# Design review: a minibinder against a bacterial VOC family protein

The binder covers a stretch of β-sheet and its flanking loops on a bacterial VOC family protein, a surface that mixes hydrophobic and polar side chains.

Target sequence: MSFAMHATKLVVRDVPAAERFYTGLGLKLVSRNIGGEGDVHQEQSWLSVTGDMTSHVLILTRFVELPPPPNPTYPGEIWLCFMVPDVDEAIAGIEAAGGKTRRAGEDRPEHAVRAAVVTDPEGHVLELVGPMKAGG

Starting binder, 74 residues: SEAVKELAKPFIQEALDIIVEKNIKKPEDAEKLKKEMVSLAKKEAEKTGKEGLYEEAKKLIIAMIAKILVLLYN

This is the structural model for those sequences.
Amino acid sequence: MSFAMHATKLVVRDVPAAERFYTGLGLKLVSRNIGGEGDVHQEQSWLSVTGDMTSHVLILTRFVELPPPPNPTYPGEIWLCFMVPDVDEAIAGIEAAGGKTRRAGEDRPEHAVRAAVVTDPEGHVLELVGPMKAGG
Amino acid sequence: SEAVKELAKPFIQEALDIIVEKNIKKPEDAEKLKKEMVSLAKKEAEKTGKEGLYEEAKKLIIAMIAKILVLLYN
């Protein structure tokens, strides 16, 4: 018996659009589904880095029978942190896909990483972490 | 273990697809599905010489099917 964090449900207003955004970021589709009833009736897209259930699953969900929540205002409540191969390329792709930059890419030599803070099109906050620029 | 995950992975994915397509909700249908996927995993382990991984893969398949049902319907 072990403790684990298996999945995160991210409540979104537009599941197909969110799926396009997060797969464009680098996640892979695991499943699209609709299930539940009443106040748990949900339209969902399941994404993971591996495209299967053997890695953490980000579930993009809309509660079909409830009013959508307002878009979050910065800083929101939860930041999803993604390790990316190139922070600056990720930022460019995010802006092209309707996201916004909140803090530009910045090398953090004390931690040997480059980091940025962005939002998805609905305002959910993401932190991007990756290698420092060439030469360190 | 990564080897256990690799053995279990196809059967977890097949279970997910079946649950979604056939709208599996009832406990007796879920138990039947668990037994079926575990049986297929045993045959695959035997076919590929991975019998030593089967017991852990079985536990993983059963746990993941239960988790799929919770995540999908709640």

The binder's first and third helices lie against target strand residues, including Asn33 and Trp46, and loop residues, including His6, Asp52 and Met53. All structures and effects described here are computational predictions, judged at the interface rather than measured. Each variant is built on and compared with the incumbent, the best design so far.

## Leu72Phe + Tyr73Asn

At the end of helix 3, Leu72 touches target Asn33 and Tyr73 rests on target Gly35. The pair is predicted to be very helpful and is carried forward. Phe72 spans target Asn33, Ile34, Gly35 and Trp46 and forms a backbone hydrogen bond with Gly36, while Asn73 only grazes the target. The ring's broader coverage may explain the gain, though neither edit is isolated.

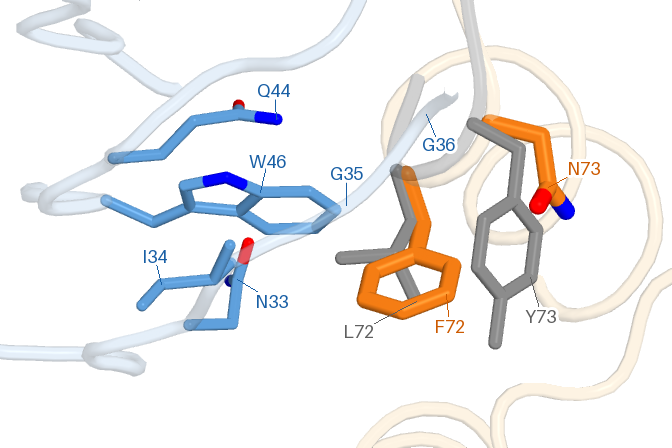
Leu72Phe + Tyr73Asn, with old side chains gray, new ones orange, and target residues including Asn33, Gly35 and Trp46 blue. Dashes in these pictures mark polar contacts in a single prediction; some don't hold up in repeat predictions, and the text doesn't count them.

## Ile12Phe + Lys34Ile

Ile12 in helix 1 touches target Met53, while Lys34 in helix 2 has no stable target contact. Predicted to be helpful, both edits join the incumbent. Phe12 reaches target Thr54 as well as Met53, and binder Gln13 now engages that loop. Binder Ile34 stays out of the interface, so Phe12 is the likelier, but unproven, cause.

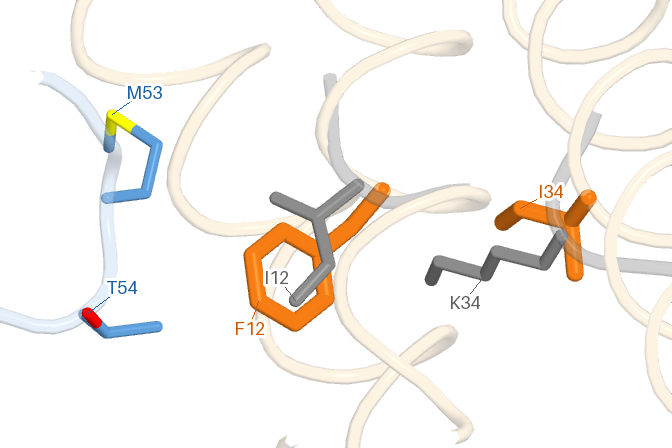
Ile12Phe + Lys34Ile, with target Met53 and Thr54.

## Lys67Gln + Ile68Gln

In helix 3, Lys67 lies against target His6 and Ile68 against target Met53. This variant is predicted to be very harmful. It cannot be placed reliably on the target, so its contacts are unknown. Making the hydrophobic position 68 polar is one plausible cause.

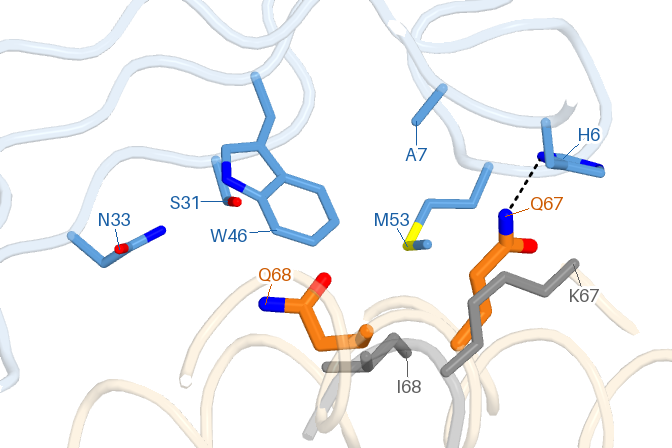
Lys67Gln + Ile68Gln, with target His6, Trp46 and Met53.

## Val20Gln + Phe72His

Val20 in helix 1 touches target Asn33, and Phe72 covers target Asn33 through Gly35, plus Trp46. Together the edits are predicted to be very harmful. Gln20 hydrogen-bonds to target Ser31 and His72 to target Asn33, but His72 misses target Ile34, Gly35 and Trp46. The new bonds apparently cannot repay the lost packing.

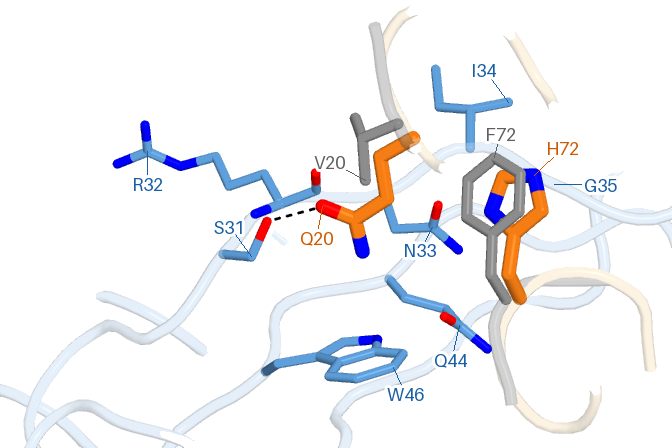
Val20Gln + Phe72His, with target Ser31, Asn33 and Trp46.

## Met64Trp + Lys67Tyr

Met64 in helix 3 contacts target Met53, and Lys67 contacts target His6. The predicted effect is very harmful. Trp64 adds target Met1 and His6, and Tyr67 hydrogen-bonds to that histidine, but binder Lys9, Phe12 and Ile68 each lose a contact with the target's Asp52–Thr54 loop. The bulky rings may lever the binder away from it.

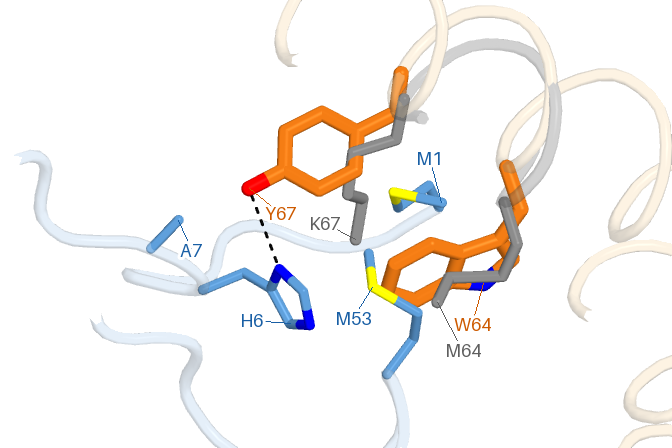
Met64Trp + Lys67Tyr, with target Met1, His6 and Met53.

## Ala63Ile

Ala63 in helix 3 only brushes target Met1. The edit is predicted to be harmless, with no real gain, so the incumbent stands. Ile63 does settle against target Met1, but a chain terminus is often mobile and may offer little grip.

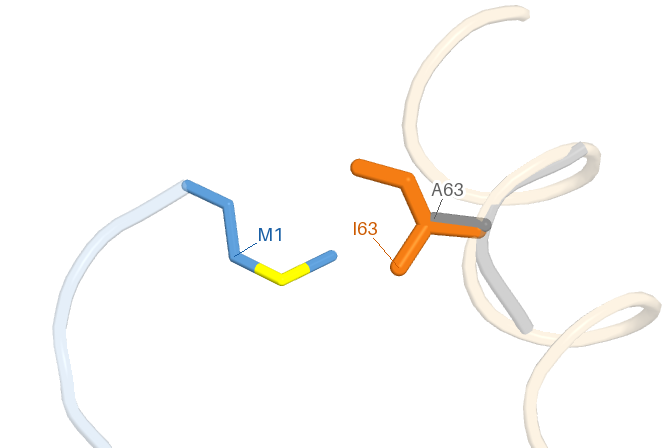
Ala63Ile, with target Met1.

## Lys9His

Binder Lys9 in helix 1 forms a salt bridge with target Asp52 and touches target Thr54. Histidine here is predicted to be harmful. It makes only a hydrogen bond to target Asp52, probably being too short and too weakly charged to replace lysine.

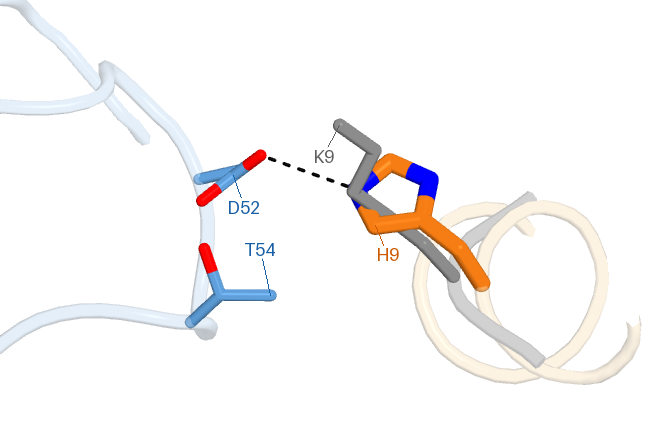
Lys9His, with target Asp52 and Thr54.

## Gln13His + Ala63Gly

Gln13 in helix 1 touches target Asp52 and hydrogen-bonds to the backbone of target Met53, while Ala63 skims target Met1. The combination is predicted to be harmful. Those contacts persist and so do not explain the result. Binder Leu16 loses contact with target Met53, and glycine may destabilize helix 3.

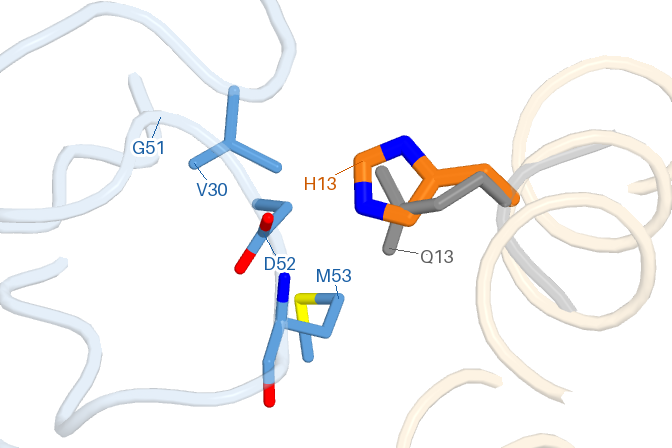
Gln13His, with target Asp52 and Met53.

## Phe72Lys

Phe72 lies across target Asn33, Ile34, Gly35 and Trp46, its backbone bonded to target Gly36. Lysine is predicted to be helpful and enters the incumbent. Lys72 still touches target Asn33 and Trp46, hydrogen-bonds to the backbone of target Ile34, and bonds through its own backbone to target Gln44. Binder Asn73 now bonds to the backbone of target Gly36. Lysine's hydrocarbon stem seems to preserve packing while its tip adds a polar anchor.

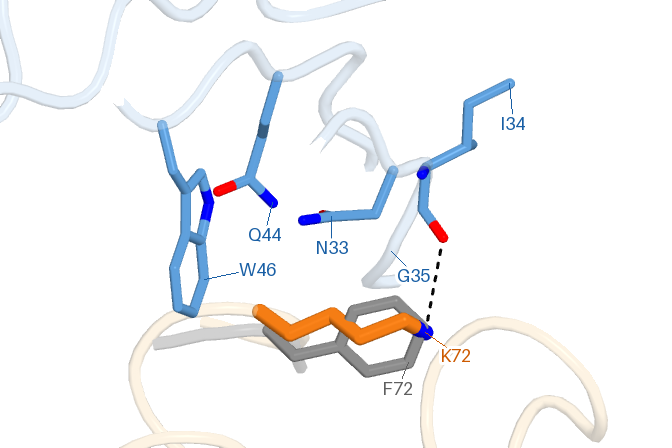
Phe72Lys, with target Asn33, Ile34, Gln44 and Trp46.

## Leu16Ser + Leu71Phe

Leu16 in helix 1 contacts target Ser31 and Trp46. Leu71 in helix 3 nestles among target Ala7, Trp46 and Ile59. Replacing both is predicted to be very harmful. Ser16 has no lasting contact, and Phe71 spreads onto target His6 and Met53 as binder Phe12 and Gln13 lose that methionine. A gap at 16, crowding at 71, or both could be responsible.

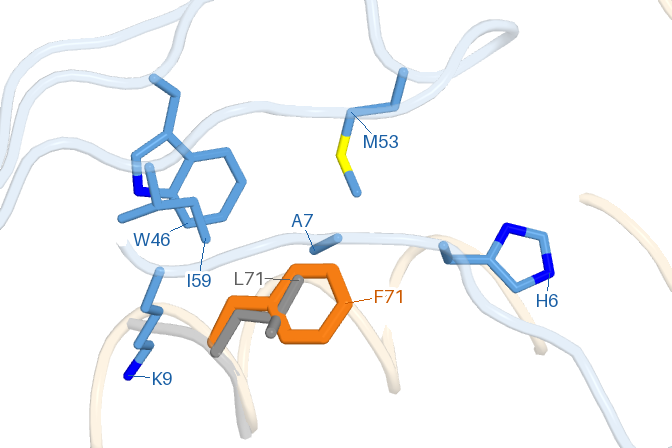
Leu71Phe, with target Ala7, Trp46, Met53 and Ile59.

## Lys67Arg + Ile68Leu

Lys67 touches and hydrogen-bonds to target His6, while Ile68 meets target Trp46 and Met53. These edits are predicted to be harmful. Leu68 keeps the same partners, but Arg67 lacks the hydrogen bond. That loss may matter, as may leucine's different branching.

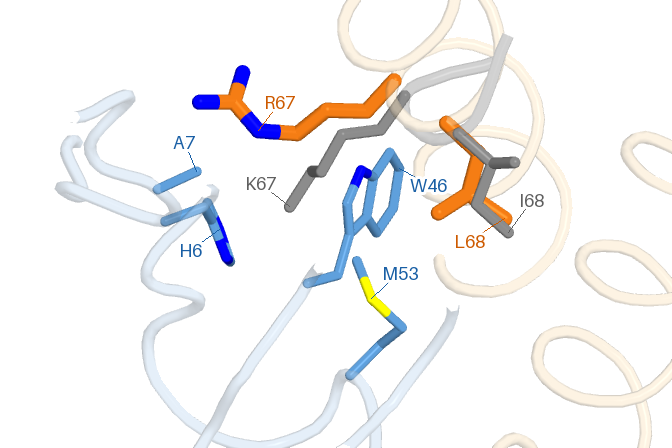
Lys67Arg + Ile68Leu, with target His6, Trp46 and Met53.

## Lys72Asn

Lys72 runs along target Asn33 and Trp46 and bonds to target Ile34 and Gln44. Asparagine is predicted to be very harmful. It bonds instead to target Asn33 and Gly36, and binder Asn73 loses its own bond to that glycine. The short side chain probably cannot reach target Trp46 or Ile34.

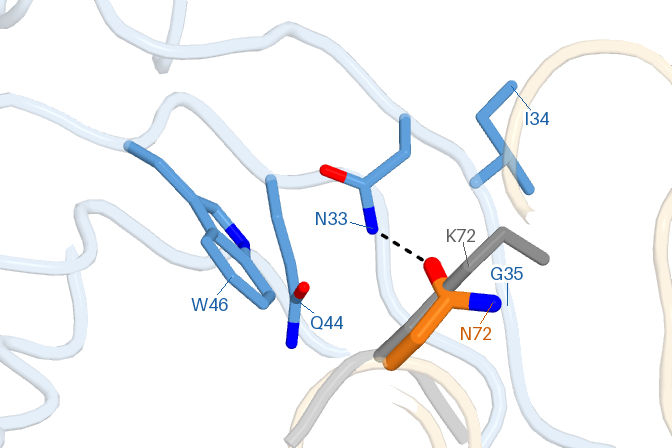
Lys72Asn, with target Asn33, Ile34 and Trp46.

## Lys72Leu

Lys72 combines contact with target Asn33 and Trp46 with a side-chain bond to target Ile34. The change to leucine is predicted to be harmful. Leu72 retains the packing and the backbone bond to target Gln44, which suggests that the missing bond to Ile34 has value of its own.

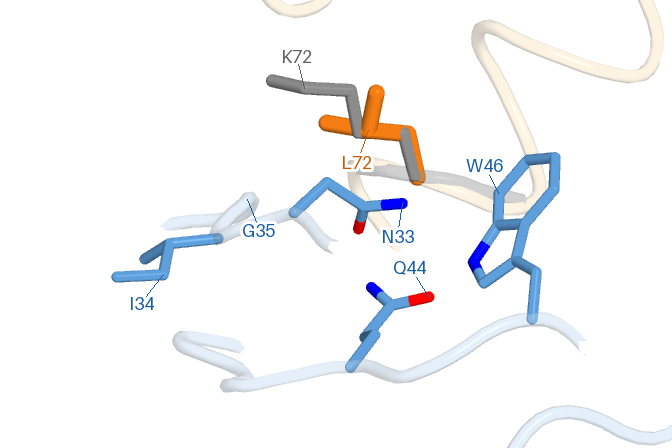
Lys72Leu, with target Ile34, Gln44 and Trp46.

## Gln13Lys + Lys72Met

Gln13 and Lys72 hydrogen-bond to the target backbone at Met53 and Ile34, respectively. This pairing is predicted to be very harmful. Both bonds vanish, although Met72 keeps the packing, and Lys13 merely brushes target Val30. The salt bridges from binder Lys9 and Lys25 to target Asp52 and Glu37 also break, suggesting a wider shift.

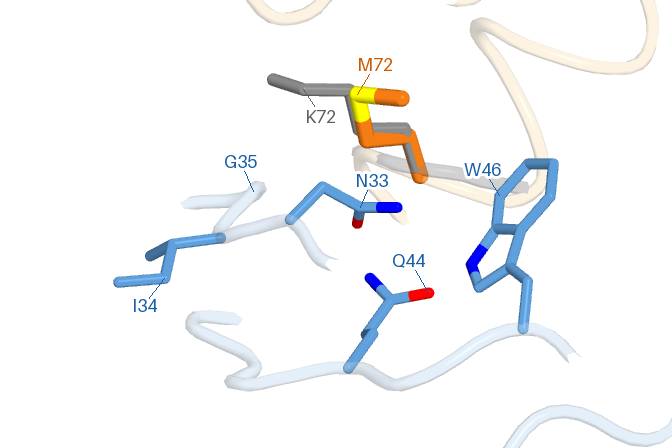
Lys72Met, with target Asn33, Ile34 and Trp46.

## Val20Leu + Asn74Met

Val20 touches target Asn33, and the terminal Asn74 bonds through its backbone to target Gln42. The variant is predicted to be very harmful. Both contacts survive, but binder Lys72 loses target Asn33 and Ile34, and binder Leu16 loses target Ser31. The larger Leu20 may displace its neighbors, though Met74 could contribute.

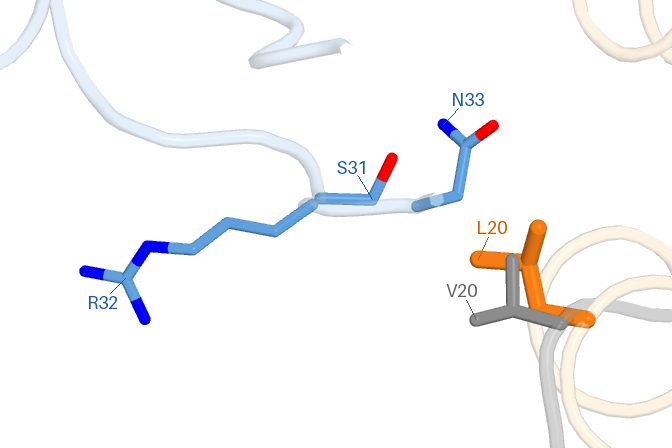
Val20Leu, with target Ser31, Arg32 and Asn33.

## Gln13Tyr

Gln13 rests against target Asp52 and bonds to the backbone of target Met53. Tyrosine is predicted to be very harmful here. It keeps the first contact but loses the bond, and binder Phe12 slips off target Met53. The ring likely fits poorly beside this loop.

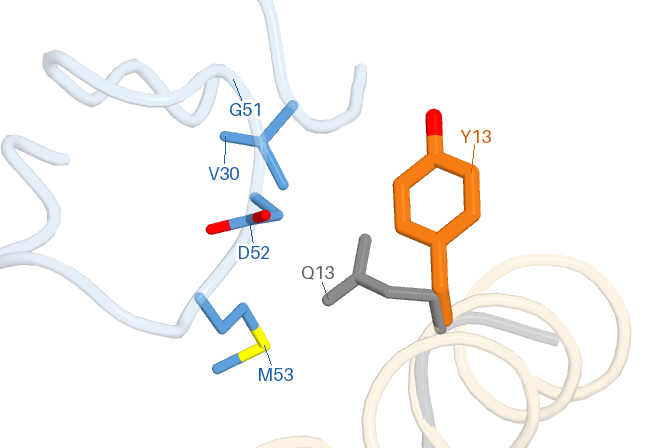
Gln13Tyr, with target Val30, Asp52 and Met53.

## Phe12Asn + Met64Phe

Phe12 covers target Met53 and Thr54, and Met64 touches the same methionine. The two edits are predicted to be very harmful. Phe64 keeps its contact, but Asn12 has no stable partner, binder Gln13 disengages, and binder Lys9 no longer rests against target Asp52. Losing the ring at 12 plausibly loosens helix 1, although the edits are not separated.

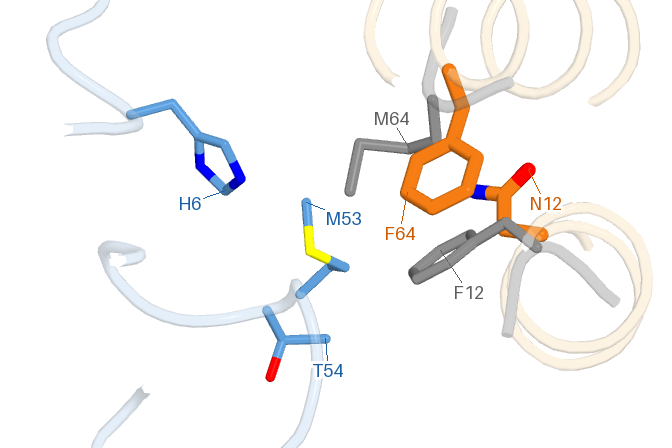
Phe12Asn + Met64Phe, with target His6, Met53 and Thr54.

## The final design and what the target wants

The best design carries Ile12Phe + Lys34Ile + Leu72Lys + Tyr73Asn. It is predicted to be far better than the start, with a confidently modelled interface.

Final sequence: SEAVKELAKPFFQEALDIIVEKNIKKPEDAEKLIKEMVSLAKKEAEKTGKEGLYEEAKKLIIAMIAKILVLKNN

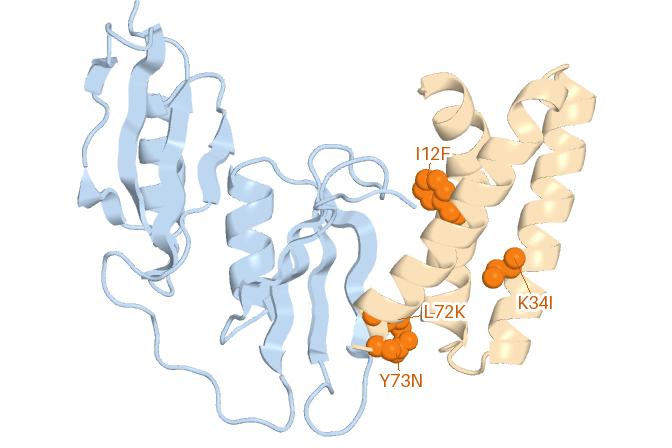
The final complex, with the target pale blue, the binder pale orange, and side chains that differ from the start as orange spheres.

The predictions favor a hydrophobic center, with binder Phe12, Leu16, Met64, Ile68 and Leu71 gathered around target Trp46 and Met53, and a compact Val20 beside target Asn33. These preferences come from paired edits, so each is tentative.

Single edits give firmer evidence for the polar anchors. The predictions favor a positive binder Lys9 opposite target Asp52, Gln13 bonded to the backbone of target Met53, and a long Lys72 that both lies on target Trp46 and bonds to target Ile34. Binder Lys25, Lys67, Asn73 and Asn74 add further modelled polar contacts, and position 63 tolerates isoleucine.

The predictions disfavor polar replacements in the center, a short polar residue at 72, and extra bulk that disturbs neighboring contacts, especially those with the target's Asp52–Thr54 loop.